The binder covered a largely helical surface of a MafI family immunity protein, where numerous acidic side chains lay among tyrosines, leucines and a tryptophan, and adjoining loops supplied a few basic residues. The binder was an antibody Fv. All structures, and all gains, losses and neutral effects described here, were estimated by computation rather than measured.

Target sequence: MERYVYLRSLITALLEDSPLTREEVIEDVRHLMSVGEEELAFYTMCSWLYEDALSITSSYYKRLVFAADELGTPESIRKLDELIEG

Starting Fv: VH: QVQLQQSGPRLVRPSQTLSLTCAISGDSITNSTVAWSWIRQSPSRGLEWLGRTKYNSRWRNDYAVSVKSRITVNPDTSRNQFTLQLNSVTPEDTALYYCARAKKGERYDSRYLDYWGQGTLVTVSS VL: QSALTQPASVSGSPGQSITISCTGTSSDIGRGGPVSWYQQHPDKAPKVLLYEVSKRPSGVSSRFSGSKSGNTASLTISGLQAEDQADYHCSSFLGFGSFVFGGGTKLTVL

Here is the predicted structure of the unmutated complex.
């Protein structure tokens, strides 16, 4: 599997399981992946989780941490641990 | 339609607390689609974002690293206003201070400052 | 340190086009960070001209246009007019509520 296909599938699964409901954000993330901007797509998704203060589970957060490491973008998940329920 | 009206003292002594108020008309401080921000401007550093407060189910504050240890932004829902407090000021805090509304753009994680207060020149001097 | 770089001044004659550059890094503009531009007349607050690189808010003249390539964003003012004489600031949203600004460019209309 090509690395970009792997990264895109990883972000797609995170997006589908995310609490995001804003159609414009979901479309932007998918568009960015379609043009080869996987890192920016992931950053965009994470930034909107934070901006909308959307609650996430501890397990979802761990998936975000894994994806950030795979993409080499730890800044994308900064402060997202504040969104964990409980 | 949205207007931001600033008030507060213009002269502050070193080591004291700078305190400014921004009153909002034409919008609500609890509007969850925007954030309420403080920016300052000086000849040596230009425009510098200081911090914000934002309501979305609860109040969340974010501050610039350079001032994080000294800054507080407080919302006041009953007066539809928010304040800036900057502790332990030095002459380097002399600047023109603005409040501004940060609005979401249409694509990407994008924000821009669509309404600004009139500005308050604060001098820190003994 | 994390400030965006703009030329200190530019000038042009009425009717000309001028371009103001704004250069950042791979950590802001180069990462695809959103860029906005603000016009500031003397003794006035800044006013937004462009957001998301090239989009104009309602009421902003189509004479103002924007672009981005790599780490550099550009503001172009066509059909330069005397009232365009002002300071111009670029900004990039860094996420998590924060912004970085350029040092500003003074435009003189001769």

Binder residues carry the prefix H: (heavy chain) or L: (light chain) and are numbered sequentially along each chain; residues without a prefix belong to the target. Each step introduced one mutation into the reference, the best design up to that point, which was initially the starting Fv.

## Step 1: L:L94M

Computationally, the binder carrying L:L94M bound comparably to the reference. In CDR-L3, L:Leu94 had hydrogen-bonded to Tyr43 through its backbone, whereas the methionine only grazed that residue. Elsewhere, H:Arg58 gained a hydrogen bond to the Glu82 backbone and H:Asp109 settled against Trp48, possibly offsetting the loss. The leucine was retained.

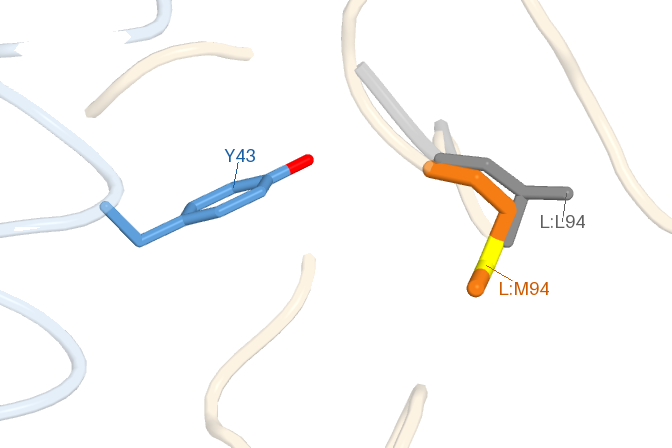
L:L94M beside Tyr43, with the old side chain in gray, the new one in orange and the target in blue. Throughout, dashed lines are the polar contacts of just the one model drawn; the discussion ignores those that don't recur across predictions.

## Step 2: H:D109F

Per the model, H:D109F probably did not alter affinity for the target. H:Asp109, in CDR-H3, had made only marginal contact with Thr44, Trp48 and Glu51. The phenylalanine lay against Ser47 and Trp48, but this added packing brought no evident benefit, and the reference was unchanged.

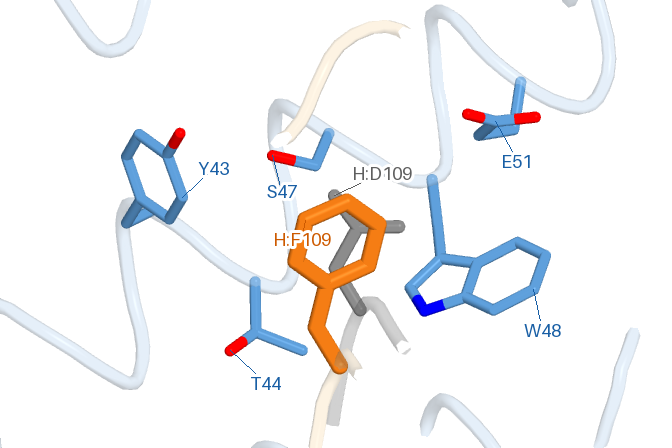
H:D109F with Tyr43, Thr44, Ser47, Trp48 and Glu51.

## Step 3: L:L94Q

It seemed that L:L94Q left predicted affinity where it was. Glutamine preserved the hydrogen bond to Tyr43, a main-chain contact that does not require leucine. H:Asn56 gained packing against Ala53, while H:Arg60 lost its salt bridge to Glu82. The mutation was not adopted.

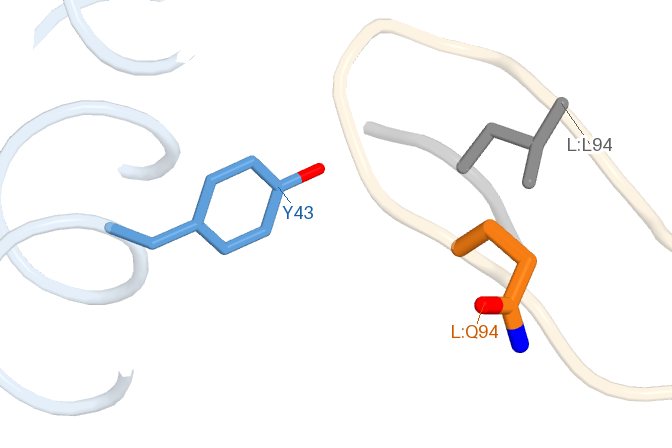
L:L94Q next to Tyr43.

## Step 4: H:Y108L

This step introduced H:Y108L into CDR-H3. Relative to the reference, computed affinity was lowered. The H:Tyr108 backbone had hydrogen-bonded to Trp48, but the leucine variant could not be placed reliably on the target. The aromatic ring may have supported the loop in a way that a branched aliphatic group could not. Tyrosine was kept.

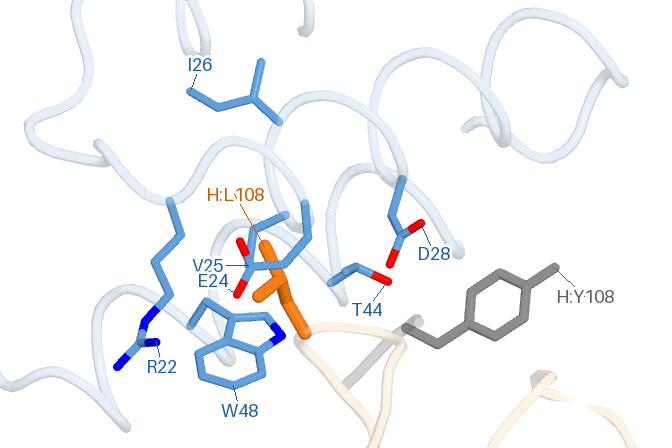
H:Y108L, with the variant superimposed on the reference pose, near Arg22, Asp28, Thr44 and Trp48.

## Step 5: L:F96Q

For L:F96Q, the computed verdict was that binding worsened. L:Phe96, in CDR-L3, had rested against Tyr43, Tyr50 and Arg78, whose flat side-chain groups make good partners for a phenyl ring. Loss of that packing may have contributed, but the glutamine variant gave no dependable pose to confirm it and was set aside.

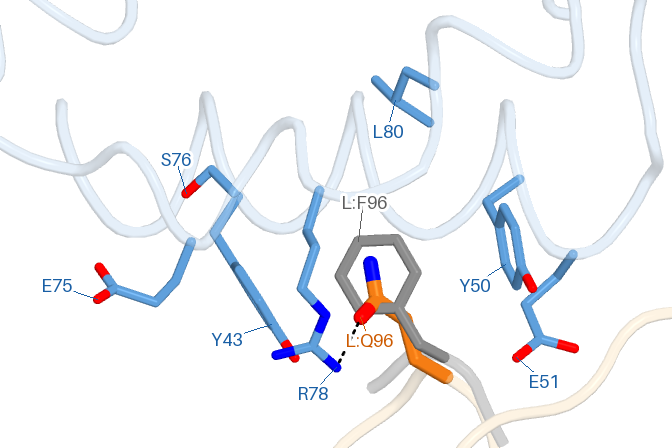
L:F96Q among target residues including Tyr43, Tyr50, Arg78 and Leu80.

## Step 6: H:Y108K

In the calculations, the binder carrying H:Y108K compared unfavorably with the reference. Its pose was uncertain, so the fate of the backbone bond to Trp48 was unknown. Although a positive charge might seem suited to an acidic surface, lysine, like leucine, lacks the ring that this position appeared to prefer. The reference stood.

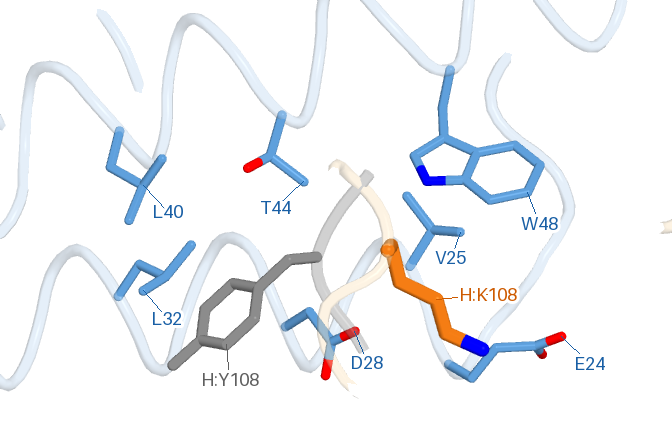
H:Y108K near Glu24, Asp28, Leu32 and Trp48.

## Step 7: L:F96S

According to the model, L:F96S probably lowered affinity. A small, polar serine would be unlikely to span Tyr43, Tyr50 and Arg78 as phenylalanine had, although no trustworthy binding geometry emerged to show its contacts. It was not carried forward.

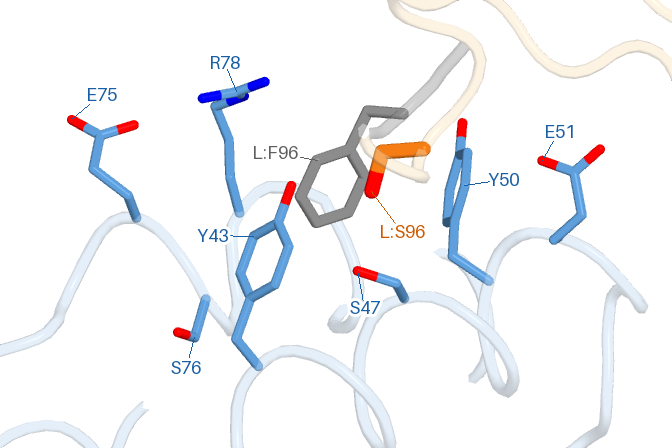
L:F96S with Tyr43, Ser47, Tyr50 and Arg78.

## Step 8: L:F96E

L:F96E appeared to leave modelled affinity lower. It put a carboxylate, which is costly to shield from water, where the ring had met two tyrosines and Arg78. The nearby arginine apparently did not compensate, though the variant's placement was too uncertain to interpret. Phenylalanine remained.

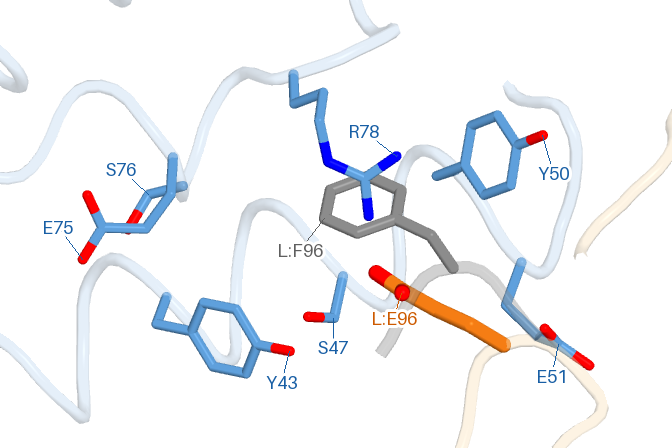
L:F96E near Tyr43, Tyr50, Glu51, Glu75 and Arg78.

## Step 9: L:F96N

The next mutation was L:F96N. Against the reference, predicted affinity was neither raised nor lowered. Asparagine gave up the ring's packing and merely brushed Tyr43, Glu51 and Arg78, while H:Tyr108 gained a hydrogen bond to Asp28 and L:Arg31 packed against Leu40. These contacts may have made up for the missing ring, but they did not explain why asparagine fared better than the other polar replacements. The reference was retained.

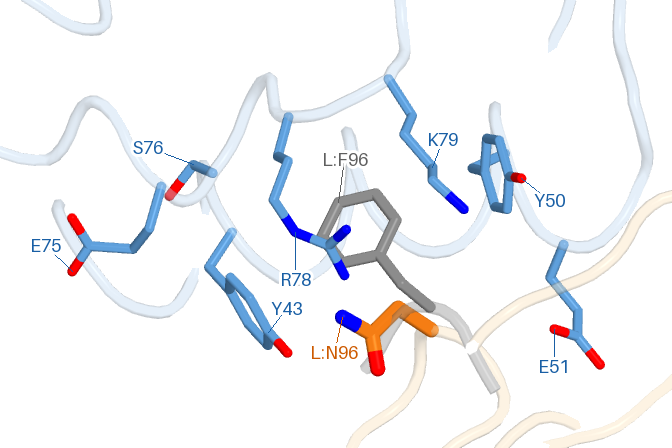
L:F96N with Tyr43, Tyr50, Glu51 and Arg78.

## Step 10: L:R31V

The verdict on L:R31V was that modelled binding held steady. In CDR-L1, L:Arg31 had lightly contacted Leu40 and Tyr43. Valine instead lay against Glu37, and H:Tyr108 gained packing with Asp28. The arginine seemed to contribute little in this reference, but its replacement offered no advantage and was not kept.

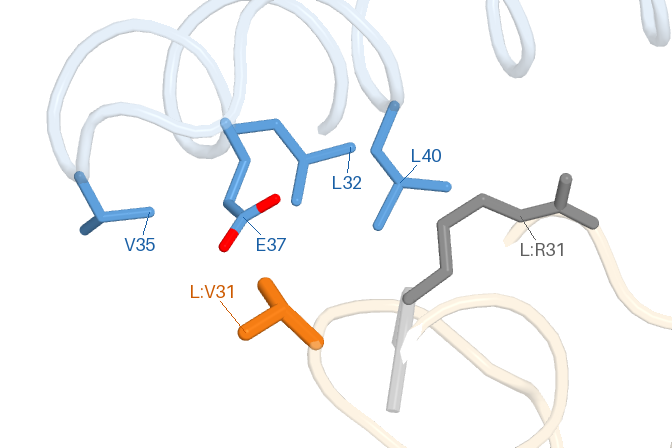
L:R31V, with the earlier binder superimposed on the new pose, near Leu32, Val35, Glu37 and Leu40.

## Step 11: L:L94D

Computationally, the binder carrying L:L94D bound far more favorably than the reference. Aspartate kept the backbone hydrogen bond to Tyr43 and added a salt bridge to Arg78. New hydrogen bonds also linked H:Arg60 to the Tyr50 backbone and the L:Gly95 backbone to Ser47, and H:Tyr108 packed against Asp28. Because uncharged methionine and glutamine had made little difference here, pairing with the charge of Arg78 was the likeliest source of the gain. This variant became the reference.

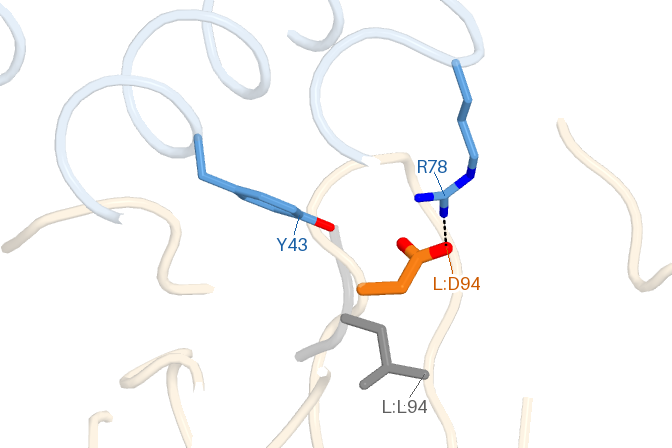
L:L94D with Tyr43 and Arg78.

## Step 12: H:K54L

Per the model, H:K54L probably boosted affinity. In CDR-H2, H:Lys54 had packed against Glu51 and formed a salt bridge with it, whereas leucine scarcely reached it. H:Lys104 exchanged its packing against Trp48 for a salt bridge to Asp52, and the L:Phe96 backbone gained a hydrogen bond to Lys79. Meanwhile, H:Asn56 lost packing with Asp52, and H:Arg60 lost its bridge to Glu82.

These mixed changes offered no clear explanation. The lysine may have been surplus positive charge, since H:Arg52 and H:Arg111 also paired with Glu51. The mutation joined L:L94D in the reference.

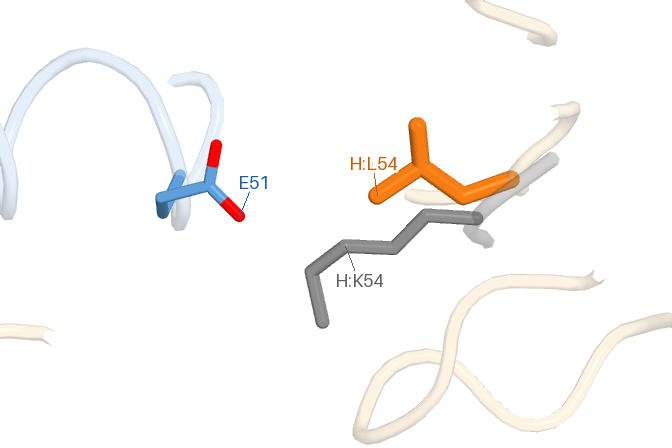
H:K54L beside Glu51.

## Step 13: H:D109F

Applied to the updated reference, H:D109F seemed to leave predicted affinity higher. The aspartate had only skirted Thr44, Ser47 and Trp48, whereas the ring nestled against Leu40, Tyr43, Thr44 and Ser47. Within the same loop, H:Lys104 regained packing with Trp48, and Asp28 acquired a salt bridge from H:Arg107 and a hydrogen bond from the H:Tyr108 backbone.

The same mutation had been neutral in step 2. The intervening mutations may have positioned the ring to reach the hydrophobic surfaces of Leu40 and Tyr43, although their separate roles in this were not tested. H:D109F was carried forward.

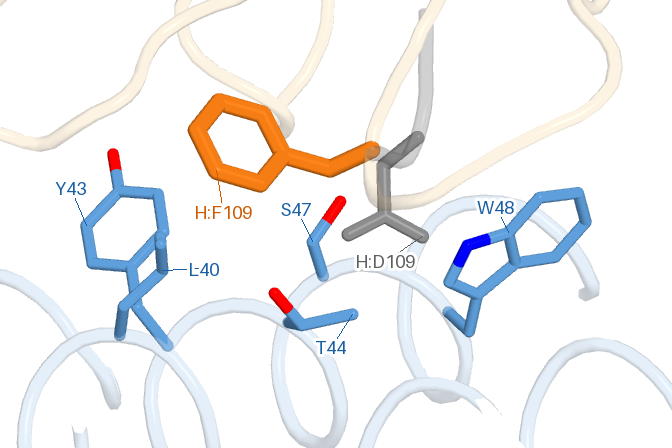
H:D109F with Leu40, Tyr43, Thr44, Ser47 and Trp48.

## Step 14: H:Y108F

This step introduced H:Y108F. Relative to the reference, computed affinity was essentially unchanged. Phenylalanine kept the backbone hydrogen bonds to Asp28 and Trp48 and the packing against Leu32. Packing with Asp28 was lost, while L:Phe96 gained contact with Ser76. Together with the leucine and lysine results in the starting Fv, this suggested that the ring mattered more than its hydroxyl. Tyrosine stayed in place.

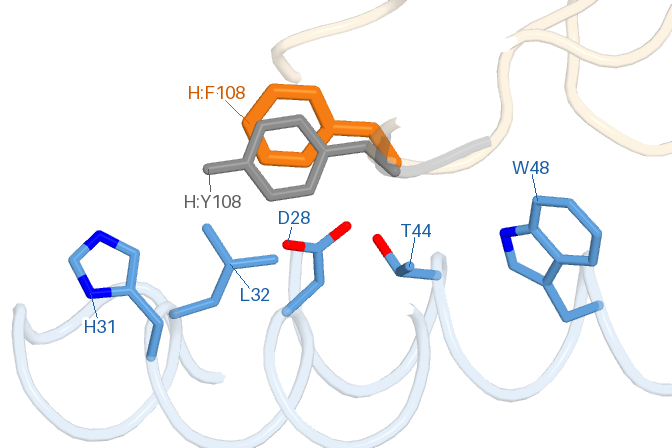
H:Y108F with Asp28, His31, Leu32, Thr44 and Trp48.

## Step 15: L:G95A

For L:G95A, the verdict was that predicted binding worsened greatly. In CDR-L3, the L:Gly95 backbone had hydrogen-bonded to Ser47; alanine instead bonded through its backbone to Tyr43 and packed against it. L:Asp94 lost its own bond to Tyr43, H:Phe109 traded Leu40 and Tyr43 for Trp48 and Glu51, and L:Phe96 gained packing with Lys79. The added methyl group may have crowded Tyr43 or restricted the loop's conformation, disturbing both CDR3 loops. The mutation was discarded.

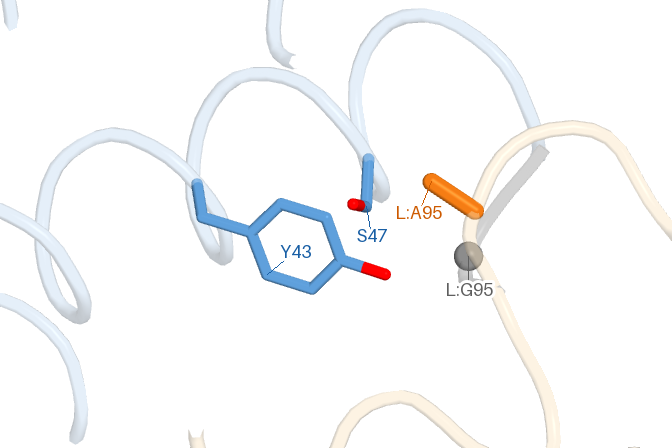
L:G95A with Tyr43 and Ser47.

## Resulting design and target preferences

The best design was that of step 13, combining L:L94D, H:K54L and H:D109F. It was predicted to bind far better than the starting Fv, and its interface was modelled with confidence.

Final Fv: VH: QVQLQQSGPRLVRPSQTLSLTCAISGDSITNSTVAWSWIRQSPSRGLEWLGRTLYNSRWRNDYAVSVKSRITVNPDTSRNQFTLQLNSVTPEDTALYYCARAKKGERYFSRYLDYWGQGTLVTVSS VL: QSALTQPASVSGSPGQSITISCTGTSSDIGRGGPVSWYQQHPDKAPKVLLYEVSKRPSGVSSRFSGSKSGNTASLTISGLQAEDQADYHCSSFDGFGSFVFGGGTKLTVL

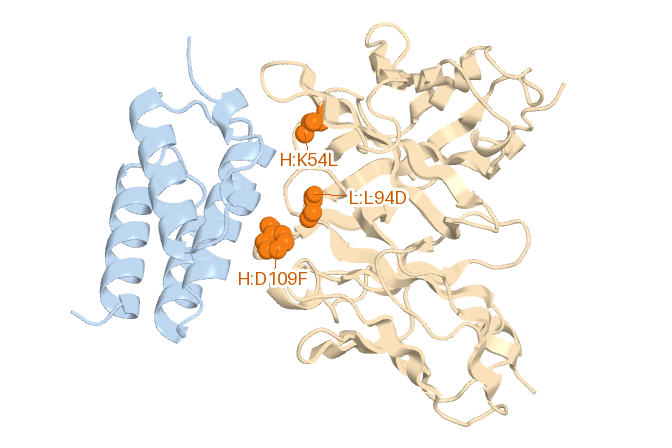
The final complex, with the target in pale blue, the binder in pale orange and the side chains introduced by L:L94D, H:K54L and H:D109F as orange spheres.

The predictions favored a binder that matched the target's charges locally. Although the surface was mostly acidic, the largest gain came from an acidic residue, L:Asp94, opposite Arg78, and H:Asp62 similarly paired with Lys79. Basic side chains met the target's carboxylates: H:Arg52 and H:Arg111 at Glu51, H:Lys104 at Asp52 and H:Arg107 at Asp28, though none of these was varied. At H:54, leucine was preferred to a further positive charge beside Glu51.

For packing, the predictions favored tyrosine or phenylalanine at H:108 against Leu32, phenylalanine at L:96 against Tyr43, Tyr50 and Arg78, and, once L:Asp94 and H:Leu54 were present, phenylalanine at H:109 against Leu40 and Tyr43. They argued against leucine or lysine at H:108 and against glutamine, serine or glutamate at L:96, where asparagine was nonetheless tolerated. They most strongly disfavored enlarging L:Gly95, where even a methyl group carried a large computed penalty.